Fitting a helical minibinder to a PIN family toxin

A patch of oily and aromatic side chains with charges around its edge poses a double problem: a binder has to cover the nonpolar surface while giving partners to the polar groups that it cuts off from water. The site considered here, on a putative PIN family toxin from a Fastidiosibacteraceae toxin-antitoxin system, is such a patch. Its helices display leucines, tyrosines and phenylalanines, and the neighboring loops supply charged side chains and exposed backbone.

Target sequence: MPIKTQQEPAEIMKVVLDTNVVYSALYSKNGASYKILTTILAQETVITCISVSLICEYEAVLKRQFDHYFIDQFLRSYIDCSEKILIAYRYRPTGCDDKDEMVLEAAINAPADYLITHNVKDFKGAKSFNLEVVTPQQFLNVLKEINHG

Starting binder sequence: MESREEEISKELRGLEARLKEKLKTDPEIRKRYEAFLASPDKKRSKKKFKAQSYLEIYHEIKEELQ

Folding the sequences together gives this model.
Amino acid sequence: MPIKTQQEPAEIMKVVLDTNVVYSALYSKNGASYKILTTILAQETVITCISVSLICEYEAVLKRQFDHYFIDQFLRSYIDCSEKILIAYRYRPTGCDDKDEMVLEAAINAPADYLITHNVKDFKGAKSFNLEVVTPQQFLNVLKEINHG
Amino acid sequence: MESREEEISKELRGLEARLKEKLKTDPEIRKRYEAFLASPDKKRSKKKFKAQSYLEIYHEIKEELQ
Repeated sequence: MPIKTQQEPAEIMKVVLDTNVVYSALYSKNGASYKILTTILAQETVITCISVSLICEYEAVLKRQFDHYFIDQFLRSYIDCSEKILIAYRYRPTGCDDKDEMVLEAAINAPADYLITHNVKDFKGAKSFNLEVVTPQQFLNVLKEINHG
Repeated sequence: MESREEEISKELRGLEARLKEKLKTDPEIRKRYEAFLASPDKKRSKKKFKAQSYLEIYHEIKEELQ
């Protein structure tokens, strides 16, 4: 985006959360995943992005370990505050896990500024796109720099 | 004997009632609620407030039933 000087809309940052980040946030309130999820939900200028496939994975993975009623209530609110991404460009690299493909596809098609994951190494295909892949702690640092700077 | 998951599920049936009570008694929740009311995008901000609050209540219930 070029530099704006007048009547700028609020700058919106778009992010995709890997399922393992949402899982970790539900598992423990004491880690960076919980902190980043609560921080993102508290900020008007950070929009989570989802696709149908990504939400189906969230539901399937989370319901194996967490209360079904809570997961239904949480995901309903999460979906309602997220940008819904239509997958127009399918990305199917050789050797990538299907679940990693779903997350990366959502991030590419949004397009997202950040993909947040505990497993940065799993997303080397992101280098071909203008997409930053970061851990929850790294994204907390990004938010701190923006808010101070 | 009820499992921990059954006990959590039971308490979570009152999730919305717990949020309503926290709005009466918790200054931090009230502060976030007031921020949502001031938002130019109230619909999204309401859902963000709800998602965040439900996540917090979930962890509170887990701690209570530990």

The binder meets the target mainly through its third helix, with additional contacts from its first. All structures here are computer models, and the effects on binding are predicted from them, not measured. Each mutant is built from the working design, the best one so far, and compared with it.

The first mutant is L23->I, at a position in the binder's first helix that has no lasting contact with the target. The substitution is predicted to be advantageous. Isoleucine stays clear of the target too, so contacts do not explain the gain, though a change in the binder's own packing might. I23 enters the working design.

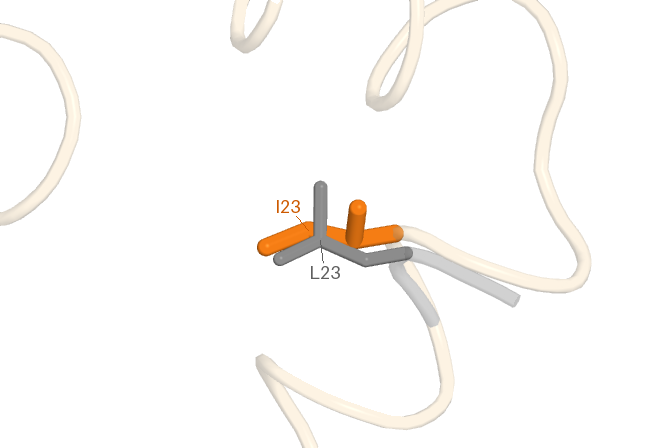
L23->I, with no target residue near enough to draw; close-ups show the old side chain in gray, the new one in orange and any target residues in blue. In every panel, a dashed line is a polar contact in that particular model; a bond that most other predictions lack is treated as absent in the text.

R13->I, in the same helix, replaces an arginine that only grazes the target's Y69. Predicted affinity falls sharply. Isoleucine grazes Y69 as well, leaving no obvious explanation at the interface. Perhaps the positive charge matters, or the helix is less comfortable with a side chain that branches next to the backbone. The arginine stays.

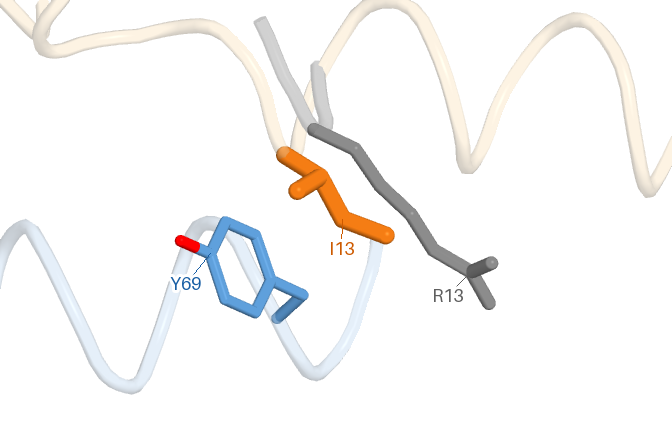
R13->I beside the target's Y69.

S9->N + K62->F changes residues in the first and third helices. The binder's S9 hydrogen-bonds to the target's D67, and its K62 to the backbone of the target's L26 and Y27. The pair is computed to be unfavorable and is dropped. Asparagine only brushes D67, while phenylalanine, whose ring cannot replace lysine as a donor, finds no consistent contact. Lost hydrogen bonds are a likely cause, but the cost cannot be divided between the two positions.

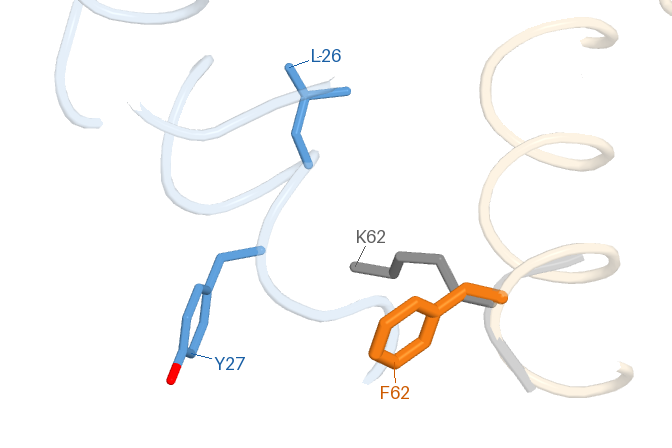
K62->F with the target's L26 and Y27.

S45->K + Q52->H alters the third helix, where the serine hydrogen-bonds to the target's E44 and the glutamine lies against the target's T38 and L41. This mutant is predicted to be severely damaging, and neither substitution is kept. Lysine forms a salt bridge with E44, and histidine extends the old contacts to the target's A42, but the binder's S39 loses its own hydrogen bond to E44. A snug arrangement of serines may suit this glutamate better than a long, flexible cation, although the histidine could equally be responsible.

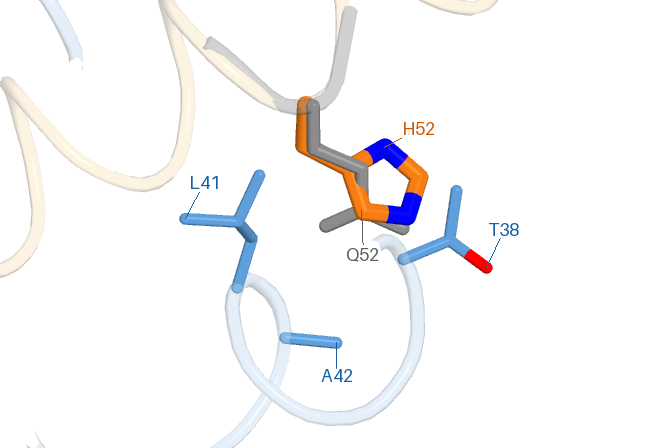
Q52->H with the target's T38, L41 and A42.

L55->W + H59->F acts on the middle of the interface. The binder's L55 rests on the target's Y34 and L37. Its H59 donates a hydrogen bond to the backbone of the target's A25 and touches L26, S28, K29 and Y34 there. Predicted affinity drops steeply, and the mutant is set aside. The model cannot place this binder reliably, so no new contacts can be trusted. Crowding by tryptophan and loss of the histidine's polar ring are both plausible causes.

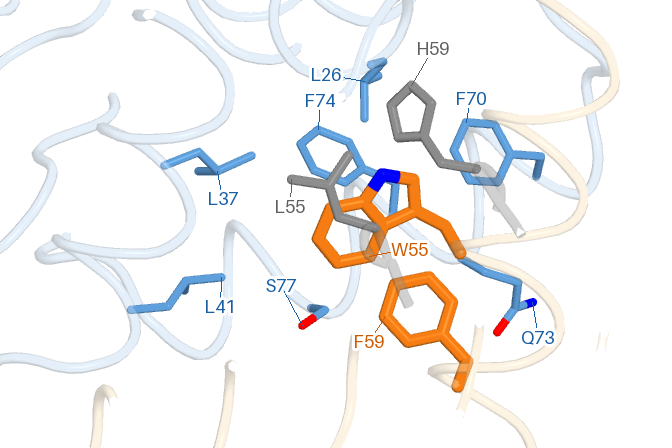
L55->W + H59->F, with target residues including L26, L37, L41, F70 and F74.

In L12->F + R44->I, the binder's leucine starts out against the target's D67 and F70. Its arginine lies along the target's I47 and C81 and hydrogen-bonds to the C81 backbone. The combination is computed to be strongly unfavorable and is discarded. Phenylalanine adds the target's Y69 to the leucine's contacts, whereas isoleucine only skims the target's D80 and C81 and cannot make the hydrogen bond. Elsewhere, the binder's L55 reaches the target's T38, and its A51 leaves the target's F74. The lost arginine contacts are a reasonable suspect, though this pair alone cannot establish that.

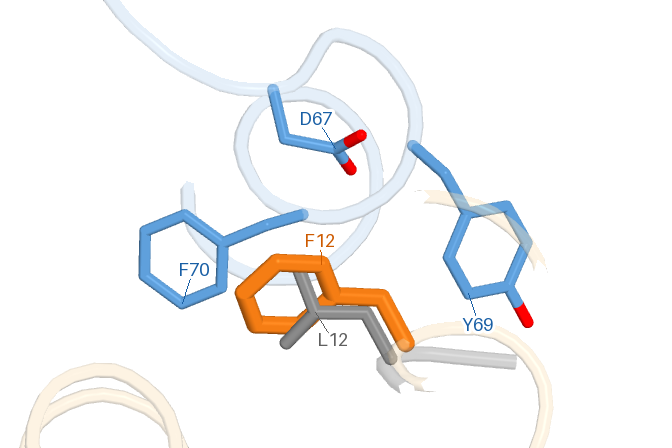
L12->F with the target's D67, Y69 and F70.

R44->L changes only that arginine, with its contacts to the target's I47 and C81 and its backbone hydrogen bond. Leucine is predicted to be damaging, so R44 remains. The new side chain touches both residues but has no donor. The binder's K48 gains contact with the target's Q43, while its K47 loses a salt bridge to the target's D80 and its A51 again leaves F74. Nonpolar contact alone seems insufficient here, perhaps because the arginine's hydrogen bond helps seat this end of the helix.

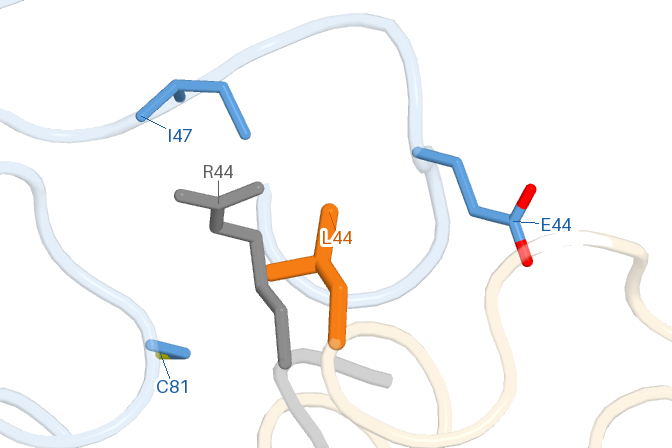
R44->L with the target's E44, I47 and C81.

L55->F puts an aromatic ring in place of the binder leucine that sits on the target's Y34 and L37. The result is a large fall in predicted affinity. Phenylalanine keeps those neighbors and adds the target's A25, L26, T38 and F74, yet the binder's R44 loses its hydrogen bond to the target's C81. A ring may be too bulky for this space, shifting the helix at the expense of distant interactions, which would also fit the earlier tryptophan mutant. Touching more of the target need not mean fitting it better, and L55 is retained.

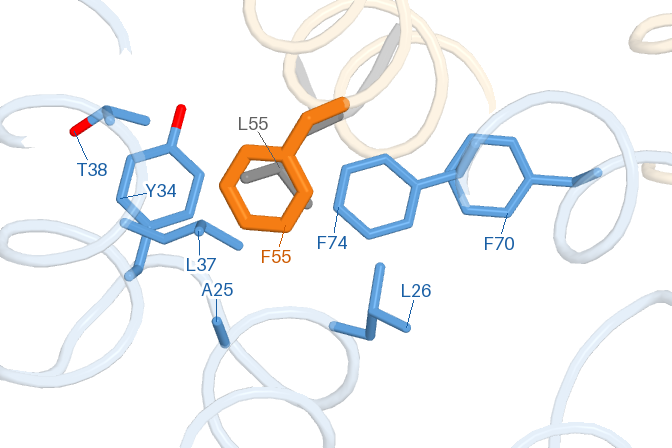
L55->F among the target's A25, L26, Y34, L37, T38, F70 and F74.

H59->E exchanges the binder histidine that hydrogen-bonds to the target's A25 backbone and nestles among its L26, S28, K29 and Y34. The exchange is computed to be unfavorable. Glutamate holds on to K29 and Y34 only. The binder also loses the hydrogen bonds from R44 to the target's C81 and from K62 to the target's Y27, along with the close contact between its E63 and K29. A backbone carbonyl needs a donor, which neither a carboxylate nor the phenylalanine tried earlier supplies, and that probably outweighs any attraction to the nearby lysine. Histidine stays.

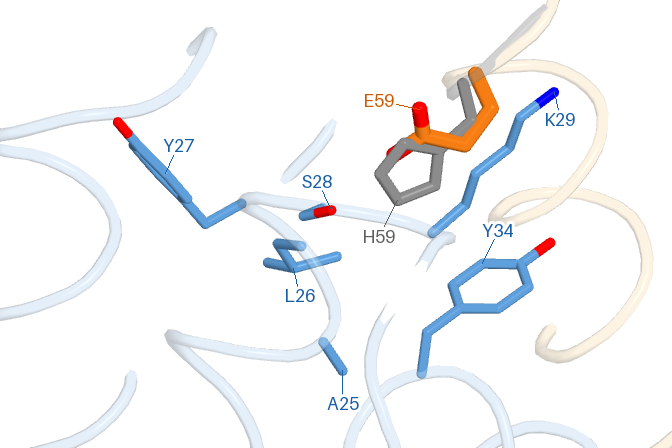
H59->E with the target's A25, L26, Y27, S28, K29 and Y34.

K50->L + Y58->F involves a binder lysine at the fringe of the target's S77 and a binder tyrosine set against the target's L26, F66 and F70. Predicted affinity rises, and both substitutions join I23 in the working design. The new residues have the same neighbors as the old. Removing a hydroxyl from nonpolar surroundings could lower the cost of shedding water, and leucine could steady the helix, but neither substitution is tested alone.

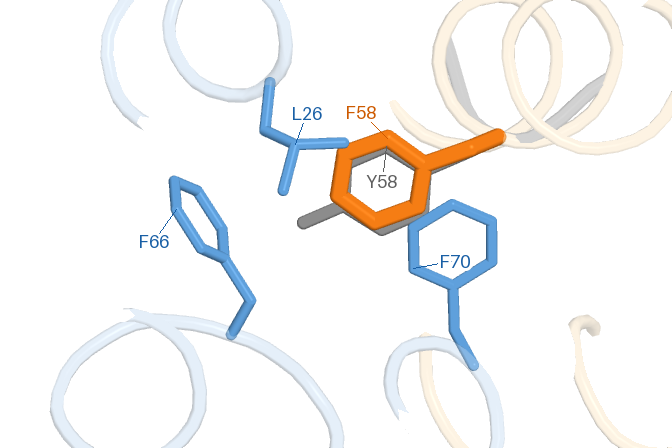
Y58->F against the target's L26, F66 and F70.

E16->F + E63->R removes two binder glutamates. E16 has only a glancing contact with the target's Q73, while E63 lies against the target's K29 in a salt bridge. Together the substitutions are predicted to be damaging, and they are not adopted. Phenylalanine makes no lasting contact, arginine brings a positive charge close to K29, and the binder's R44 loses its hydrogen bond to the target's C81. Turning attraction into repulsion is the simplest reading, though position 16 may contribute.

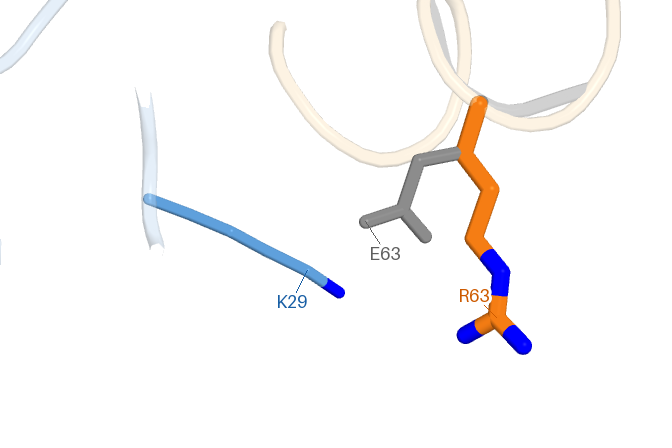
E63->R next to the target's K29.

E2->L lies in the loop at the binder's N-terminus, where the glutamate does not engage the target. It is predicted to be tolerated, with essentially no change. Leucine also stays away from the target, which probably explains the indifference. The working design keeps E2.

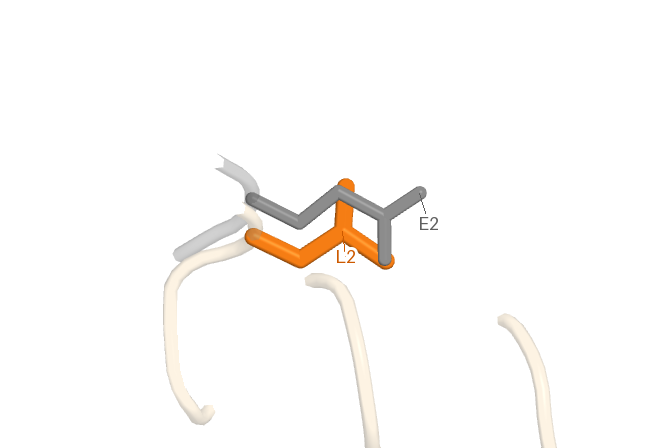
E2->L, with no target residue close enough to appear.

Q52->L replaces the binder glutamine, which in the current working design touches the target's L41 and A42. Predicted affinity holds about level. Leucine keeps both contacts and adds the target's T38, suggesting that the amide is dispensable but that extra nonpolar contact here brings little. Q52 is left in place.

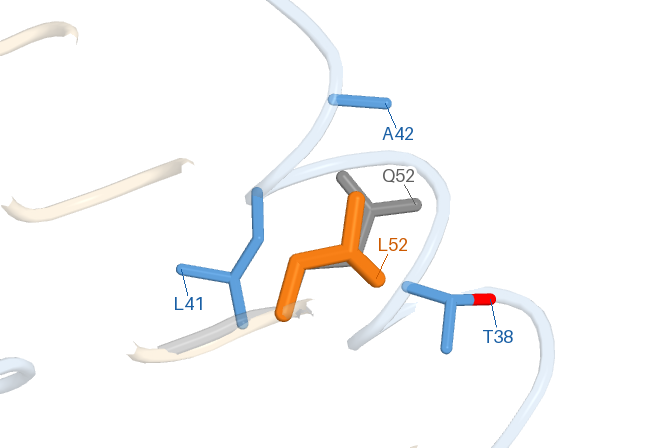
Q52->L with the target's T38, L41 and A42.

R44->M + F58->Y changes the binder arginine that meets the target's I47 and C81, and restores the hydroxyl to the ring lying on the target's L26, F66 and F70. The mutant is computed to be highly unfavorable and is rejected. Methionine touches only C81, without a hydrogen bond, tyrosine loses L26, and the binder's A51 parts from the target's F74. The result agrees with a preference for a donor at 44 and a purely nonpolar ring at 58, without separating the two.

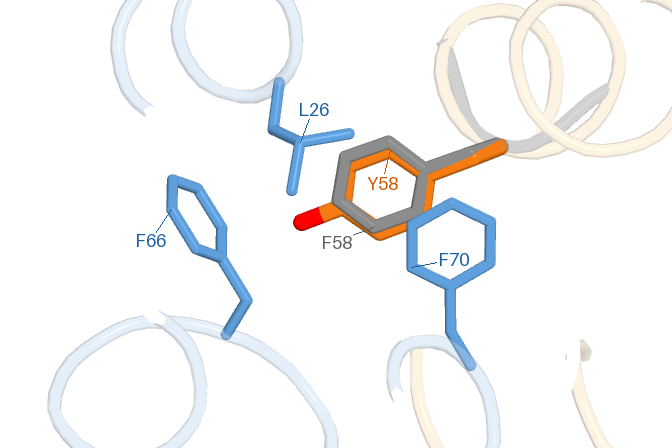
F58->Y with the target's L26, F66 and F70.

A51->S + L55->F alters binder residues one helical turn apart. The alanine is tucked against the target's L41, F74 and S77, and the leucine now meets the target's L26, Y34 and L37. This pair is predicted to be very damaging, so the working design is unchanged. No dependable bound arrangement emerges. Phenylalanine at 55 was already costly by itself and may account for the result, leaving the effect of serine unknown.

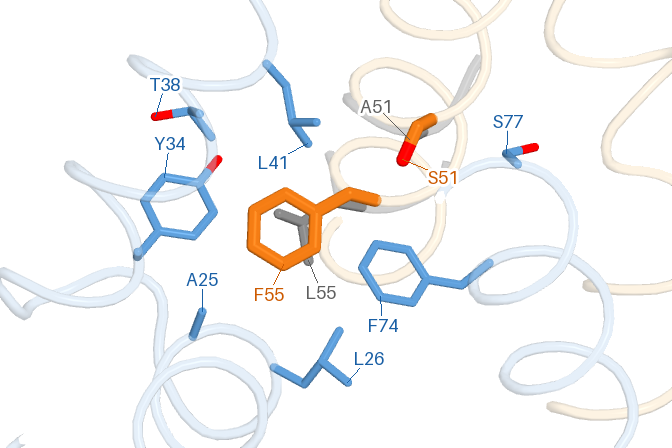
A51->S + L55->F, with target residues including L26, Y34, L41, F74 and S77.

R44->I, now on its own, replaces the binder arginine that lies along the target's I47 and hydrogen-bonds to its C81 backbone. Predicted affinity falls a long way, and the arginine is kept. Isoleucine touches only C81, and a new salt bridge between the binder's R13 and the target's D67 does not make up the loss. This substitution could therefore explain the earlier result with L12->F. All the replacements tried at 44 lack a side-chain donor, and leucine may cost less because it still reaches I47.

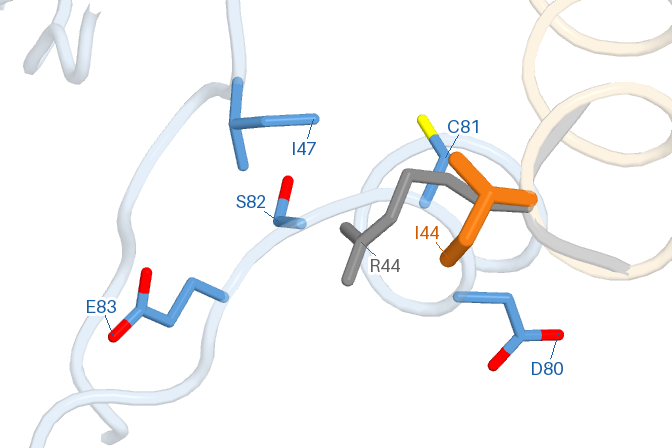
R44->I with the target's I47, D80, C81, S82 and E83.

The best design overall carries L23->I + K50->L + Y58->F. Its interface is modelled with confidence, and its predicted affinity is far above that of the starting binder.

Final binder sequence: MESREEEISKELRGLEARLKEKIKTDPEIRKRYEAFLASPDKKRSKKKFLAQSYLEIFHEIKEELQ

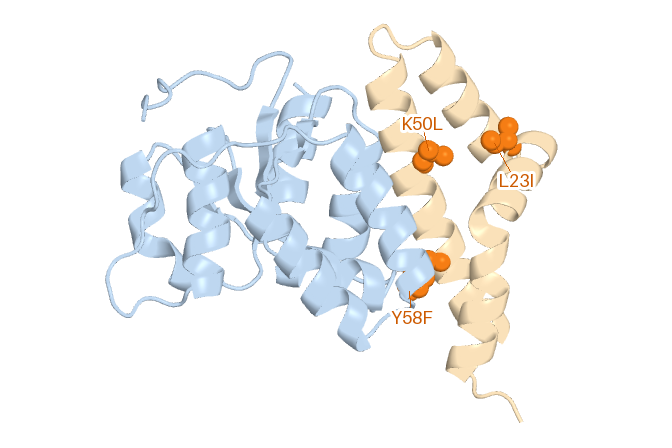
The final complex, with the target in pale blue, the binder in pale orange and the side chains that differ from the start as orange spheres.

For this target, the predictions favor a helix with a closely fitted nonpolar middle and polar anchors toward both ends. In the middle, the binder has a small alanine at 51, leucine at 55 against the target's L26, Y34 and L37, and phenylalanine at 58 against the target's L26, F66 and F70. Larger aromatic rings at 55 are best avoided. Position 52 accepts glutamine or leucine. Isoleucine at 23 is favored, as is leucine at 50 in combination with F58, although neither residue has much to do with the target directly.

The anchors largely address the target's backbone. The clearest predicted preferences are for arginine at binder position 44, bonding to the target's C81, and histidine at 59, bonding to the target's A25, with nonpolar residues at 44 and glutamate at 59 disfavored. Arginine at 13 is also preferred to isoleucine, for unclear reasons. Paired substitutions give weaker support for keeping the binder's K62 at the backbone of the target's L26 and Y27, its E63 opposite the target's K29, and its S9 and S45 at the target's D67 and E44. The binder's K47 and K48, never varied, add a salt bridge to the target's D80 and further backbone hydrogen bonds. Throughout, the predictions favor preserving these polar partnerships over adding bulk for the sake of more contact.